The target is glycine cleavage system protein H from Streptomycetaceae, a small protein whose lipoyl arm carries the aminomethyl group between the enzymes of glycine breakdown. The binder is a minibinder built from helices. Every structure and every binding outcome described here comes from computation; nothing has been measured.

Target sequence: MANIPTDRRYADTGEWARWESDGSVTVGFSAPLAKAEDSRDEMLVLVLPEVGRTVRAEEEVDGWESVLRAGQYHSPVGGQVTAVNQQVSEDPGYISFDPYEVWIFKIKPSSRTDFDDLQDAAAYTAYIAEPE

Starting design: NVFDLLEKVIELAKKFGLKDADEFIKKANKLIKLIKEYEGDKELMEDIEAINERLEEYIDKALKKGDLEKLQKIIERYLIILGNLLKKFIKRQ

Backbone model:
């Protein structure tokens, strides 16, 4: 909760996006999205996008399942998916343990504007602290 | 009971000749054997039942639409979910 990395930006839905030196964007889950207070809400499966798929900013990409429910995740920026982290699709528990060290997919962004519109760490910290 | 959906998955894989049907049947049978080993754990059985209830709805919806590609993806997802649940449970024993 207190350790929101400052080297990346955050979507309202809890995905993080890091702009890489080669111009690609790496996407993962922040702790509020990845961690569960109830062990029955920990992710048991995470479905990855196909490489080559084009998405819009805020577009629902796919979902995850736990004991209790299903949930979704979204792309923080528009662009074309260039890589997926296959290891997390069958064993998402590492995401829950270390969400900021585990990437989910990489995207070639359509523009810098989508990334610049995301929340920085300070804004996201305030956002997740709000009631409701 | 906790085995009903796994048994249904085996039947569906055979009936429709799903892609990777033999692999699904092997995984389902392995899961049945493993679940029987821990059948006395009430919390595990409740978790499997919760998963079964939700996933059976997905399976039934795909069957009603005749969407065999979707059915196969749901079955694969179900087997992964149960496998990961059991792995997590066994690691904590």
């Amino acid at each position: 909760m207190a350790n929101i990395p400052t080297d990346r930006r955050y979507a309202d839905t809890g995905e993080w996006a890091r702009w890489e030196s080669d111009g690609s964007v790496t996407v993962g889950f922040s702790a509020p999205l990845a961690k569960a207070e109830d062990s029955r809400d920990e992710m048991l499966v995470l479905v990855l996008p196909e490489v080559g798929r084009t998405v819009r900013a805020e577009e629902e990409v796919d979902g995850w399942e736990s004991v209790l429910r299903a949930g979704q995740y979204h792309s923080p920026v528009g662009g074309q998916v260039t890589a997926v982290n296959q290891q997390v699709s069958e064993d998402p528990g590492y995401i829950s343990f270390d969400p900021y060290e585990v990437w989910i997919f990489k995207i070639k962004p359509s523009s810098r504007t989508d990334f610049d519109d995301l929340q920085d760490a300070a804004a996201y910290t305030a956002y997740i602290a709000e009631p409701e | 009971n906790v085995f009903d959906l796994l048994e249904k998955v085996i039947e569906l894989a055979k009936k429709f000749g799903l892609k990777d049907a033999d692999e699904f049947i092997k995984k389902a049978n392995k899961l049945i054997k493993l679940i029987k080993e821990y059948e006395g754990d009430k919390e595990l059985m409740e978790d499997i039942e919760a998963i079964n209830e939700r996933l059976e709805e997905y399976i039934d919806k795909a069957l009603k639409k005749g969407d065999l590609e979707k059915l196969q993806k749901i079955i694969e997802r179900y087997l992964i979910i149960l496998g990961n649940l059991l792995k997590k449970f066994i690691k904590r024993q």

In its modelled pose, the starting design meets the target with helices 3 and 4. On helix 3, Asp47 forms a salt bridge with the target's Arg40 and also touches Val67, which Ile51 covers as well. Arg54 forms a salt bridge with the target's Glu65, hydrogen-bonds to the backbone of Ser66 and Val67, and lies against Arg69. On helix 4, Arg77 pairs with the target's Glu65 and rests on Val45. Ile80 and Ile81 cover Val45, with Ile81 also reaching Leu44 and Glu65. Asn84 hydrogen-bonds to the backbone of the target's Leu44 and Glu90, Leu85 sits on Leu44, and Lys88 and Arg92 both pair with Glu42. The site thus mixes a greasy strip with charged residues around it. The starting design is the first current lead.

## Trial 1: Ile51Phe

The status of Ile51Phe is a large predicted loss, with affinity far below that of the current lead. Ile51, on helix 3, packs against the target's Val67. Phe51 is also greasy but bulkier and aromatic, and the model finds no placement it can trust, so no new contacts can be read. The likely problem is size rather than polarity. The starting design remains the current lead.

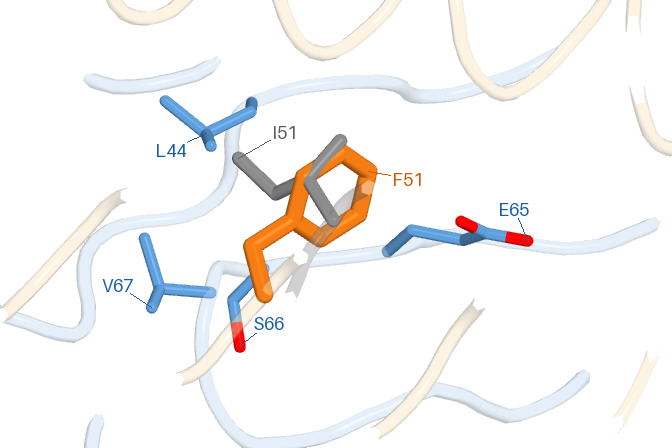
Close-up of Ile51Phe near the target's Leu44, Glu65, Ser66 and Val67, with the old side chain gray, the new one orange and the target's residues blue. In every panel, a dashed line is a polar contact in that particular model; the description keeps to bonds found in a majority of the models.

## Trial 2: Ala50Gly + Leu85Met

With Ala50Gly + Leu85Met, the predicted hold of the binder on the target loosens severely. Ala50, on helix 3, makes only slight contact with the target's Arg40 and Val67, while Leu85, on helix 4, packs on Leu44. The variant has no reliable modelled pose. Glycine makes a helix more flexible, which may contribute, but methionine is still greasy and the two replacements are not separated. The current lead does not change.

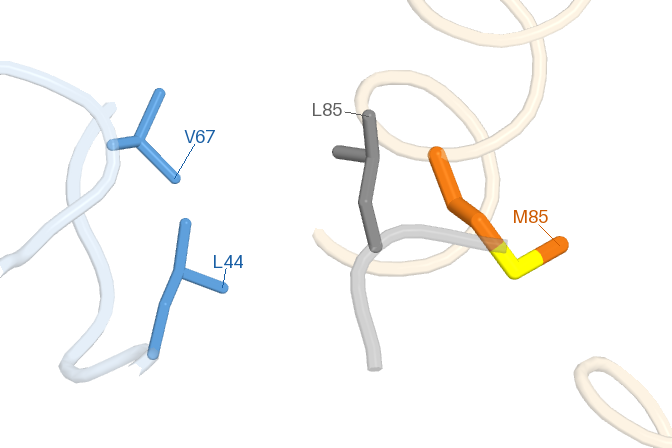
Close-up of Leu85Met near the target's Leu44 and Val67.

## Trial 3: Lys65Glu

The Lys65Glu variant shows better predicted binding than the current lead. Position 65 of the binder lies on helix 3 and has no lasting contact with the target, either as lysine or as glutamate. The one change in the modelled interface is elsewhere on that helix, where the binder's Tyr58 now packs against the target's Glu65. The replacement reverses a charge, but the contacts do not show why this helps. Lys65Glu is carried forward in the new current lead.

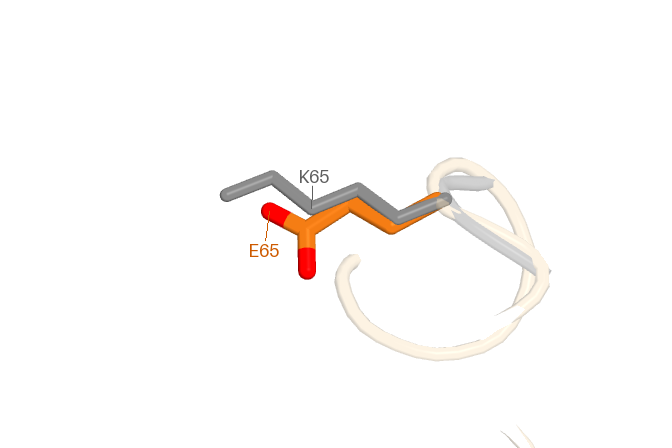
Close-up of Lys65Glu, with the old binder laid onto the new pose and no target residue near enough to be drawn.

## Trial 4: Arg54Gln

The status of Arg54Gln is a large predicted drop in affinity versus the current lead. Arg54 sits on helix 3, where it holds the target's Glu65 by a salt bridge, hydrogen-bonds to the backbone of Ser66 and Val67, and packs on Arg69. The model no longer settles on a credible pose with Gln54. Glutamine is polar but uncharged, so it cannot replace the salt bridge, which is probably part of the cost. The current lead keeps Arg54.

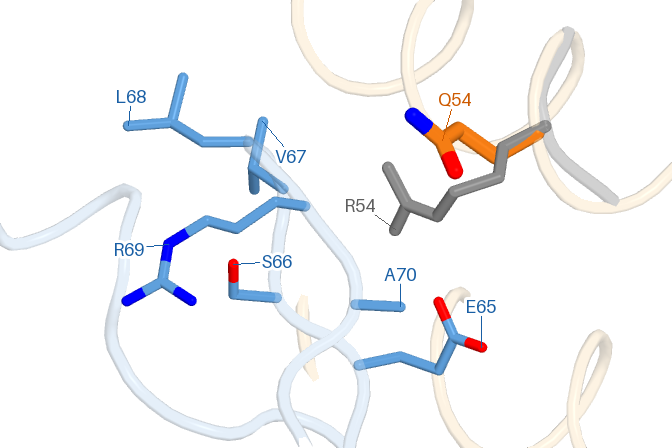
Close-up of Arg54Gln, with the variant laid onto the earlier design's pose, near the target's Glu65, Ser66, Val67, Leu68, Arg69 and Ala70.

## Trial 5: Asp47Glu + Arg77Met

With Asp47Glu + Arg77Met, the predicted hold on the target loosens by a wide margin. Asp47, on helix 3, pairs with the target's Arg40 and touches Val67. Arg77, on helix 4, pairs with Glu65 and packs on both Glu65 and Val45. Glu47 preserves the negative charge on a longer side chain, whereas Met77 gives up a positive charge. Without a dependable pose, and with both positions altered, the loss cannot be assigned to either. Neither replacement is kept.

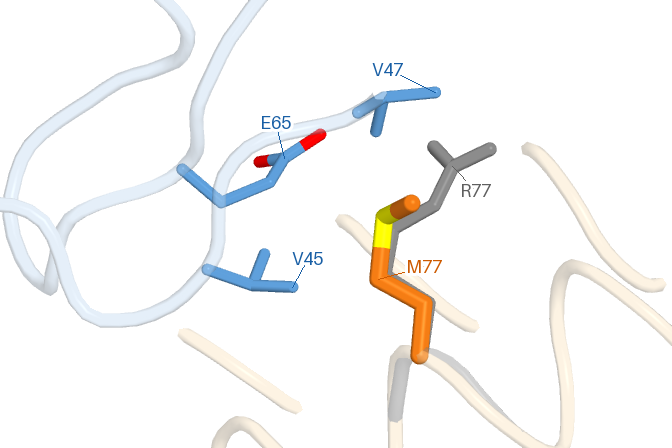
Close-up of Arg77Met, with the variant laid onto the earlier design's pose, near the target's Val45, Val47 and Glu65.

## Trial 6: Asp47Met + Arg77Val

The Asp47Met + Arg77Val variant shows much poorer predicted binding than the current lead. The same two positions change, and this time both lose their charge. Met47 cannot form the salt bridge that Asp47 has with the target's Arg40, and Val77 cannot form the one that Arg77 has with Glu65. Those losses may matter, but the pose is again too uncertain to show what replaces them, and the pair leaves the separate effects unresolved. The current lead stands.

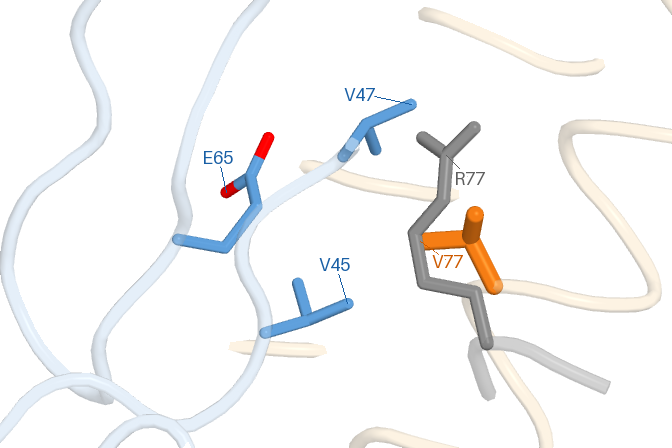
Close-up of Arg77Val near the target's Val45, Val47 and Glu65.

## Trial 7: Lys8Arg

The status of Lys8Arg is predicted affinity retained from the current lead, with no meaningful difference. Position 8 is on helix 1, away from the interface, and neither lysine nor arginine keeps any steady contact with the target. The replacement also preserves the positive charge, so a neutral result fits the model. Lys8 stays in the current lead.

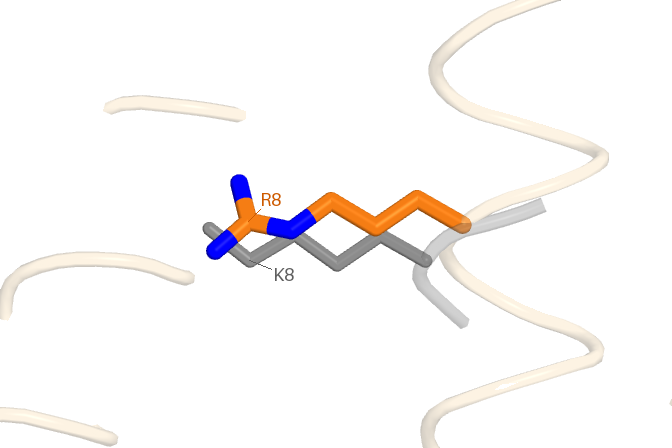
Close-up of Lys8Arg, where no target residue is near enough to be drawn.

## Trial 8: Asn84Asp + Leu85Ala

With Asn84Asp + Leu85Ala, the predicted hold of the binder loosens greatly. These neighbors on helix 4 both meet the target's Leu44: Asn84 packs on it and hydrogen-bonds to its backbone and to that of Glu90, while Leu85 covers it with a greasy side chain. Asp84 brings a negative charge close to the target's Glu90, and Ala85 offers less surface. Either could hurt, but they are tested together and the pose is not trustworthy. Neither enters the current lead.

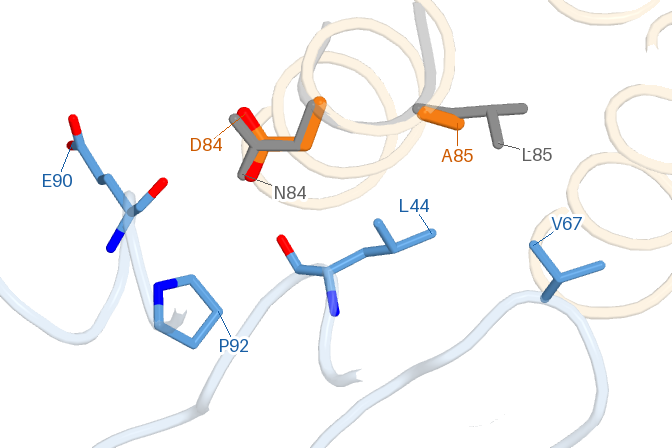
Close-up of Asn84Asp + Leu85Ala, with the variant laid onto the earlier design's pose, near the target's Leu44, Val67, Glu90 and Pro92.

## Trial 9: Arg54Lys

The Arg54Lys variant shows far poorer predicted binding than the current lead. Lysine keeps the positive charge that Arg54 uses against the target's Glu65, yet the model cannot place this variant with confidence either. Charge alone therefore appears insufficient here. Arginine's larger, flatter head group, which can make several hydrogen bonds at once, probably matters for holding Glu65 together with the backbone of Ser66 and Val67. Arg54 remains.

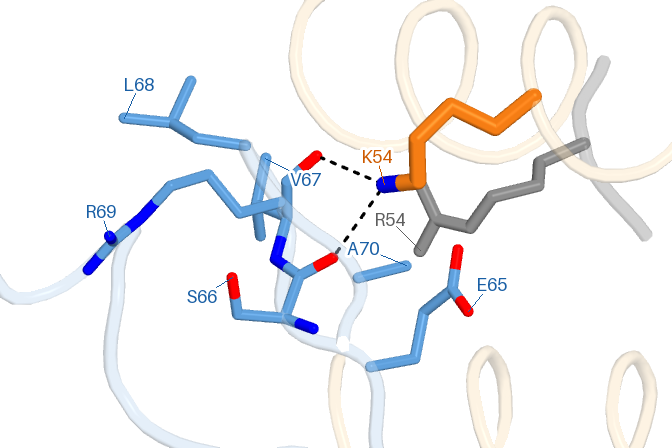
Close-up of Arg54Lys near the target's Glu65, Ser66, Val67, Leu68, Arg69 and Ala70.

## Trial 10: Ile81Thr

The status of Ile81Thr is predicted affinity roughly retained from the current lead. Ile81, on helix 4, packs on the target's Leu44, Val45 and Glu65, and the smaller, more polar Thr81 keeps only the contact with Leu44. Nearby, Arg77 gains a salt bridge with the target's Asp62 while losing its packing on Val45. That new charge pairing may offset the lost greasy contact. As there is no gain, the current lead keeps Ile81.

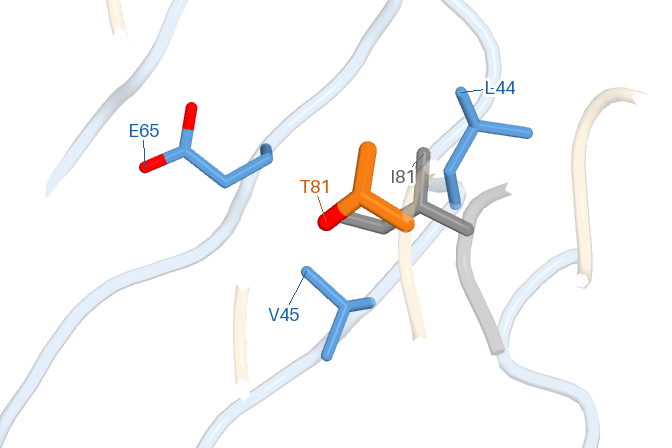
Close-up of Ile81Thr near the target's Leu44, Val45 and Glu65.

## Trial 11: Arg54Gln + Ile80Arg

With Arg54Gln + Ile80Arg, the predicted hold on the target loosens drastically. Arg54 has its usual contacts with the target's Glu65, Ser66, Val67 and Arg69, and Ile80, on helix 4, packs on Val45 and Glu90. Arg80 would put a large charged group where a greasy one meets Val45. However, Arg54Gln alone already brings a comparable collapse in trial 4, so this result says little about position 80. The current lead is unchanged.

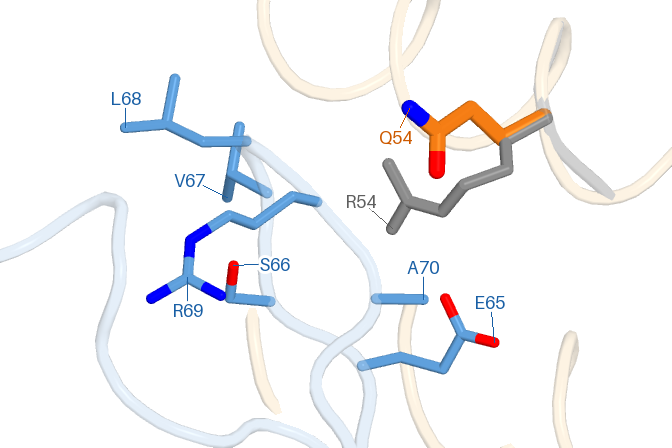
Close-up of Arg54Gln, with the variant laid onto the earlier design's pose, near the target's Glu65, Ser66, Val67, Leu68, Arg69 and Ala70.

## Trial 12: Arg54Asp + Leu55Asn

The Arg54Asp + Leu55Asn variant shows far poorer predicted binding. Asp54 reverses the charge that faces the target's Glu65, so attraction would become repulsion, a likely contributor to the loss. The neighboring Leu55 has only a marginal contact with Glu65, and Asn55 makes that position polar. No secure pose emerges, and the share due to Leu55Asn remains unknown. Both original residues stay in the current lead.

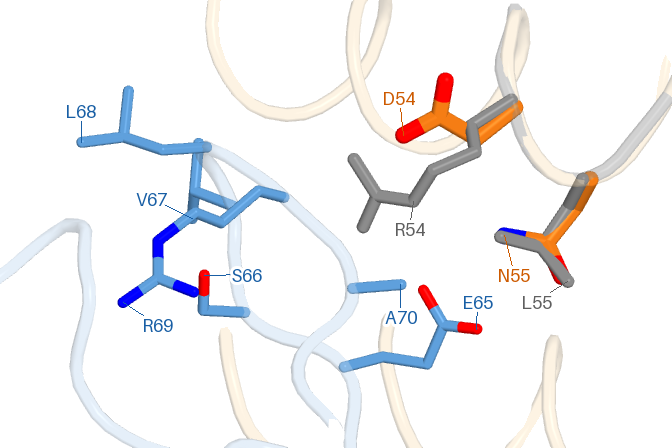
Close-up of Arg54Asp + Leu55Asn, with the variant laid onto the earlier design's pose, near the target's Glu65, Ser66, Val67, Leu68, Arg69 and Ala70.

## Trial 13: Arg54Val

The status of Arg54Val is a predicted affinity greatly diminished versus the current lead. Valine is short, greasy and uncharged, so its side chain can supply neither the salt bridge to the target's Glu65 nor the hydrogen bonds to the backbone of Ser66 and Val67. Losing both is the probable reason that the model has no convincing pose to offer. Arg54 is retained once more.

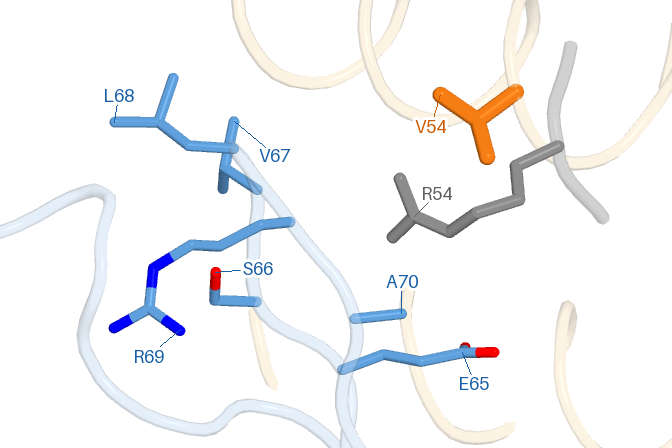
Close-up of Arg54Val near the target's Glu65, Ser66, Val67, Leu68, Arg69 and Ala70.

## Trial 14: Arg77Ile + Lys91Ala

With Arg77Ile + Lys91Ala, the predicted hold of the binder on the target tightens. Arg77 gives up its salt bridge with the target's Glu65 and its packing on Val45 and Glu65, and Ile77 packs on Val47 instead. Position 91, near the end of helix 4, has no steady contact before or after. Greasy contact with Val47 may be worth more than the charge pairing, though the two replacements are not tested apart. Both join Lys65Glu in the new current lead.

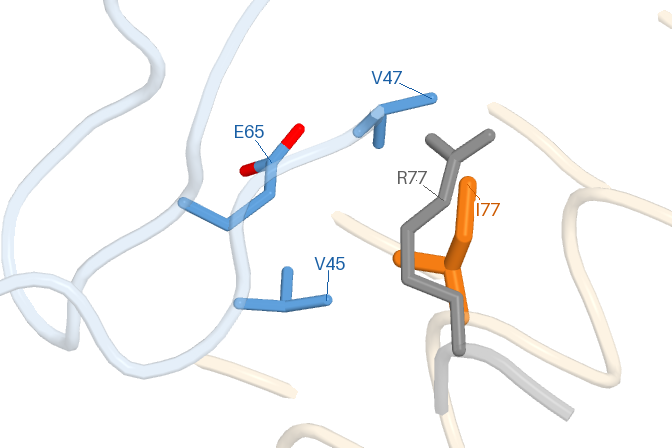
Close-up of Arg77Ile near the target's Val45, Val47 and Glu65.

## Trial 15: Ile81Thr

The Ile81Thr variant, now made in the new current lead, shows much poorer predicted binding. As in trial 10, Thr81 keeps the target's Leu44 but loses Val45 and Glu65. This time Arg54 also loses its packing on Arg69, and Tyr58 loses both its hydrogen bond to Glu65 and its packing there. New contacts from Leu85 to Leu44 and from Lys88 to Glu42 do not make up for this. With Arg77 gone, its salt bridge to Asp62 is no longer available, which may explain the different result. Ile81 stays.

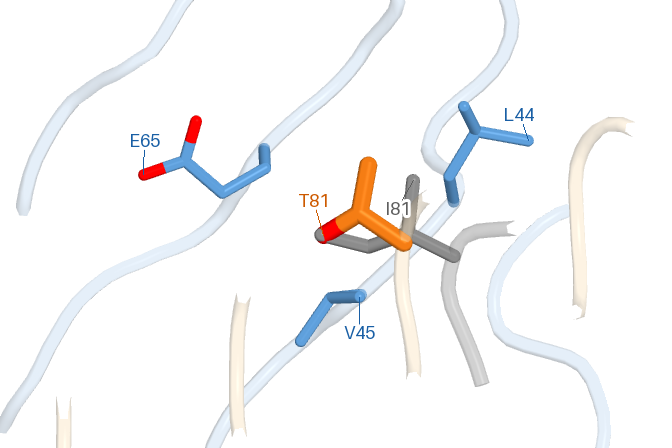
Close-up of Ile81Thr near the target's Leu44, Val45 and Glu65.

## Trial 16: Tyr58Arg

The status of Tyr58Arg is a predicted affinity plainly diminished versus the current lead. Tyr58, on helix 3, hydrogen-bonds to the target's Glu65 and packs on it; Arg58 forms a salt bridge with it instead. Arg54 gains contact with Leu68, and Leu85 with Leu44. But on helix 4, Ile80 loses Glu90, Ile81 loses Leu44, and Asn84 loses its hydrogen bond to the backbone of Glu90. The new salt bridge apparently does not repay those losses. Tyr58 is kept.

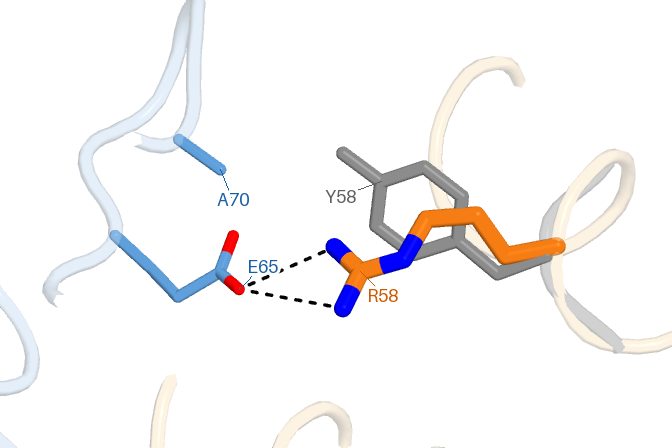
Close-up of Tyr58Arg, with the old binder laid onto the new pose, near the target's Glu65 and Ala70.

## Trial 17: Arg54Met + Asn84Thr

With Arg54Met + Asn84Thr, the predicted hold on the target loosens very strongly. Met54 is greasy and uncharged, so it cannot form Arg54's salt bridge with the target's Glu65. Thr84 is smaller than Asn84, which contacts Leu44 and hydrogen-bonds to the backbone of Leu44 and Glu90. The pose is unreliable, and the pair does not reveal how much Asn84Thr contributes. Neither replacement is adopted.

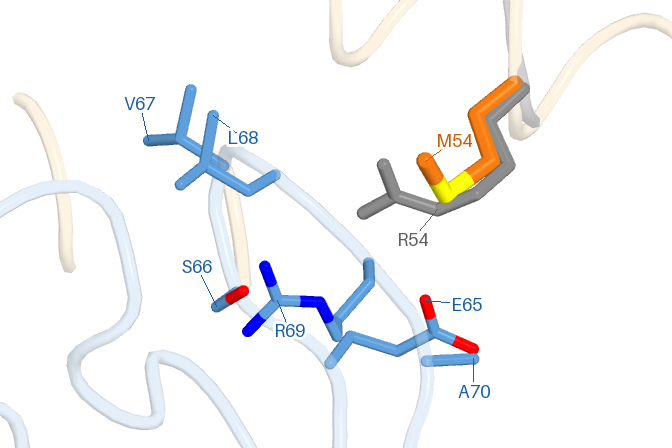
Close-up of Arg54Met, with the variant laid onto the earlier design's pose, near the target's Glu65, Ser66, Val67, Leu68, Arg69 and Ala70.

## The overall best

The lead from trial 14 is the overall best. It carries Lys65Glu, Arg77Ile and Lys91Ala, and its predicted binding is far better than that of the starting design.

Final design: NVFDLLEKVIELAKKFGLKDADEFIKKANKLIKLIKEYEGDKELMEDIEAINERLEEYIDKALKEGDLEKLQKIIEIYLIILGNLLKKFIARQ

Its modelled interface is confident. Besides the contacts already described, Lys73 pairs with the target's Asp62, Lys87 with Asp91, and Lys88 with Glu42.

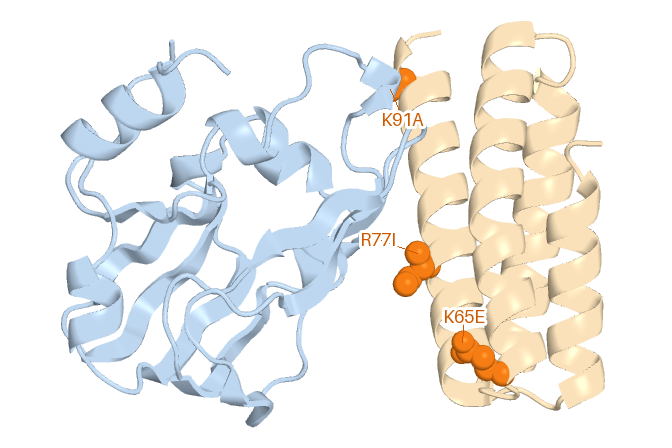
The whole final complex, with the target pale blue, the binder pale orange and the side chains that differ from the start shown as orange spheres.

## What this target wants from a binder

The predictions favor arginine at position 54 above all. Glutamine, lysine and valine each fail there on their own, so the site seems to need both the positive charge and arginine's particular shape to hold the target's Glu65 and the backbone of Ser66 and Val67. Position 58 favors tyrosine over arginine, even though arginine can pair with Glu65.

Greasy side chains suit the strip formed by the target's Leu44, Val45, Val47 and Val67, but their size matters. Isoleucine is favored over phenylalanine at position 51, and over threonine at position 81 once position 77 is isoleucine. Isoleucine at 77 belongs to the best design, although its benefit is not separated from that of Lys91Ala.

Asp47, facing the target's Arg40, and Asn84, at the backbone of Leu44 and Glu90, look worth keeping, as do Ile80 and Leu85 on the greasy strip. The evidence for these is weaker, since they change only alongside other residues. Away from the contacts, Lys8Arg is neutral while Lys65Glu helps for reasons the model does not show. The predictions therefore advise against disturbing Arg54, adding bulk at position 51, or trading Tyr58 for a charge.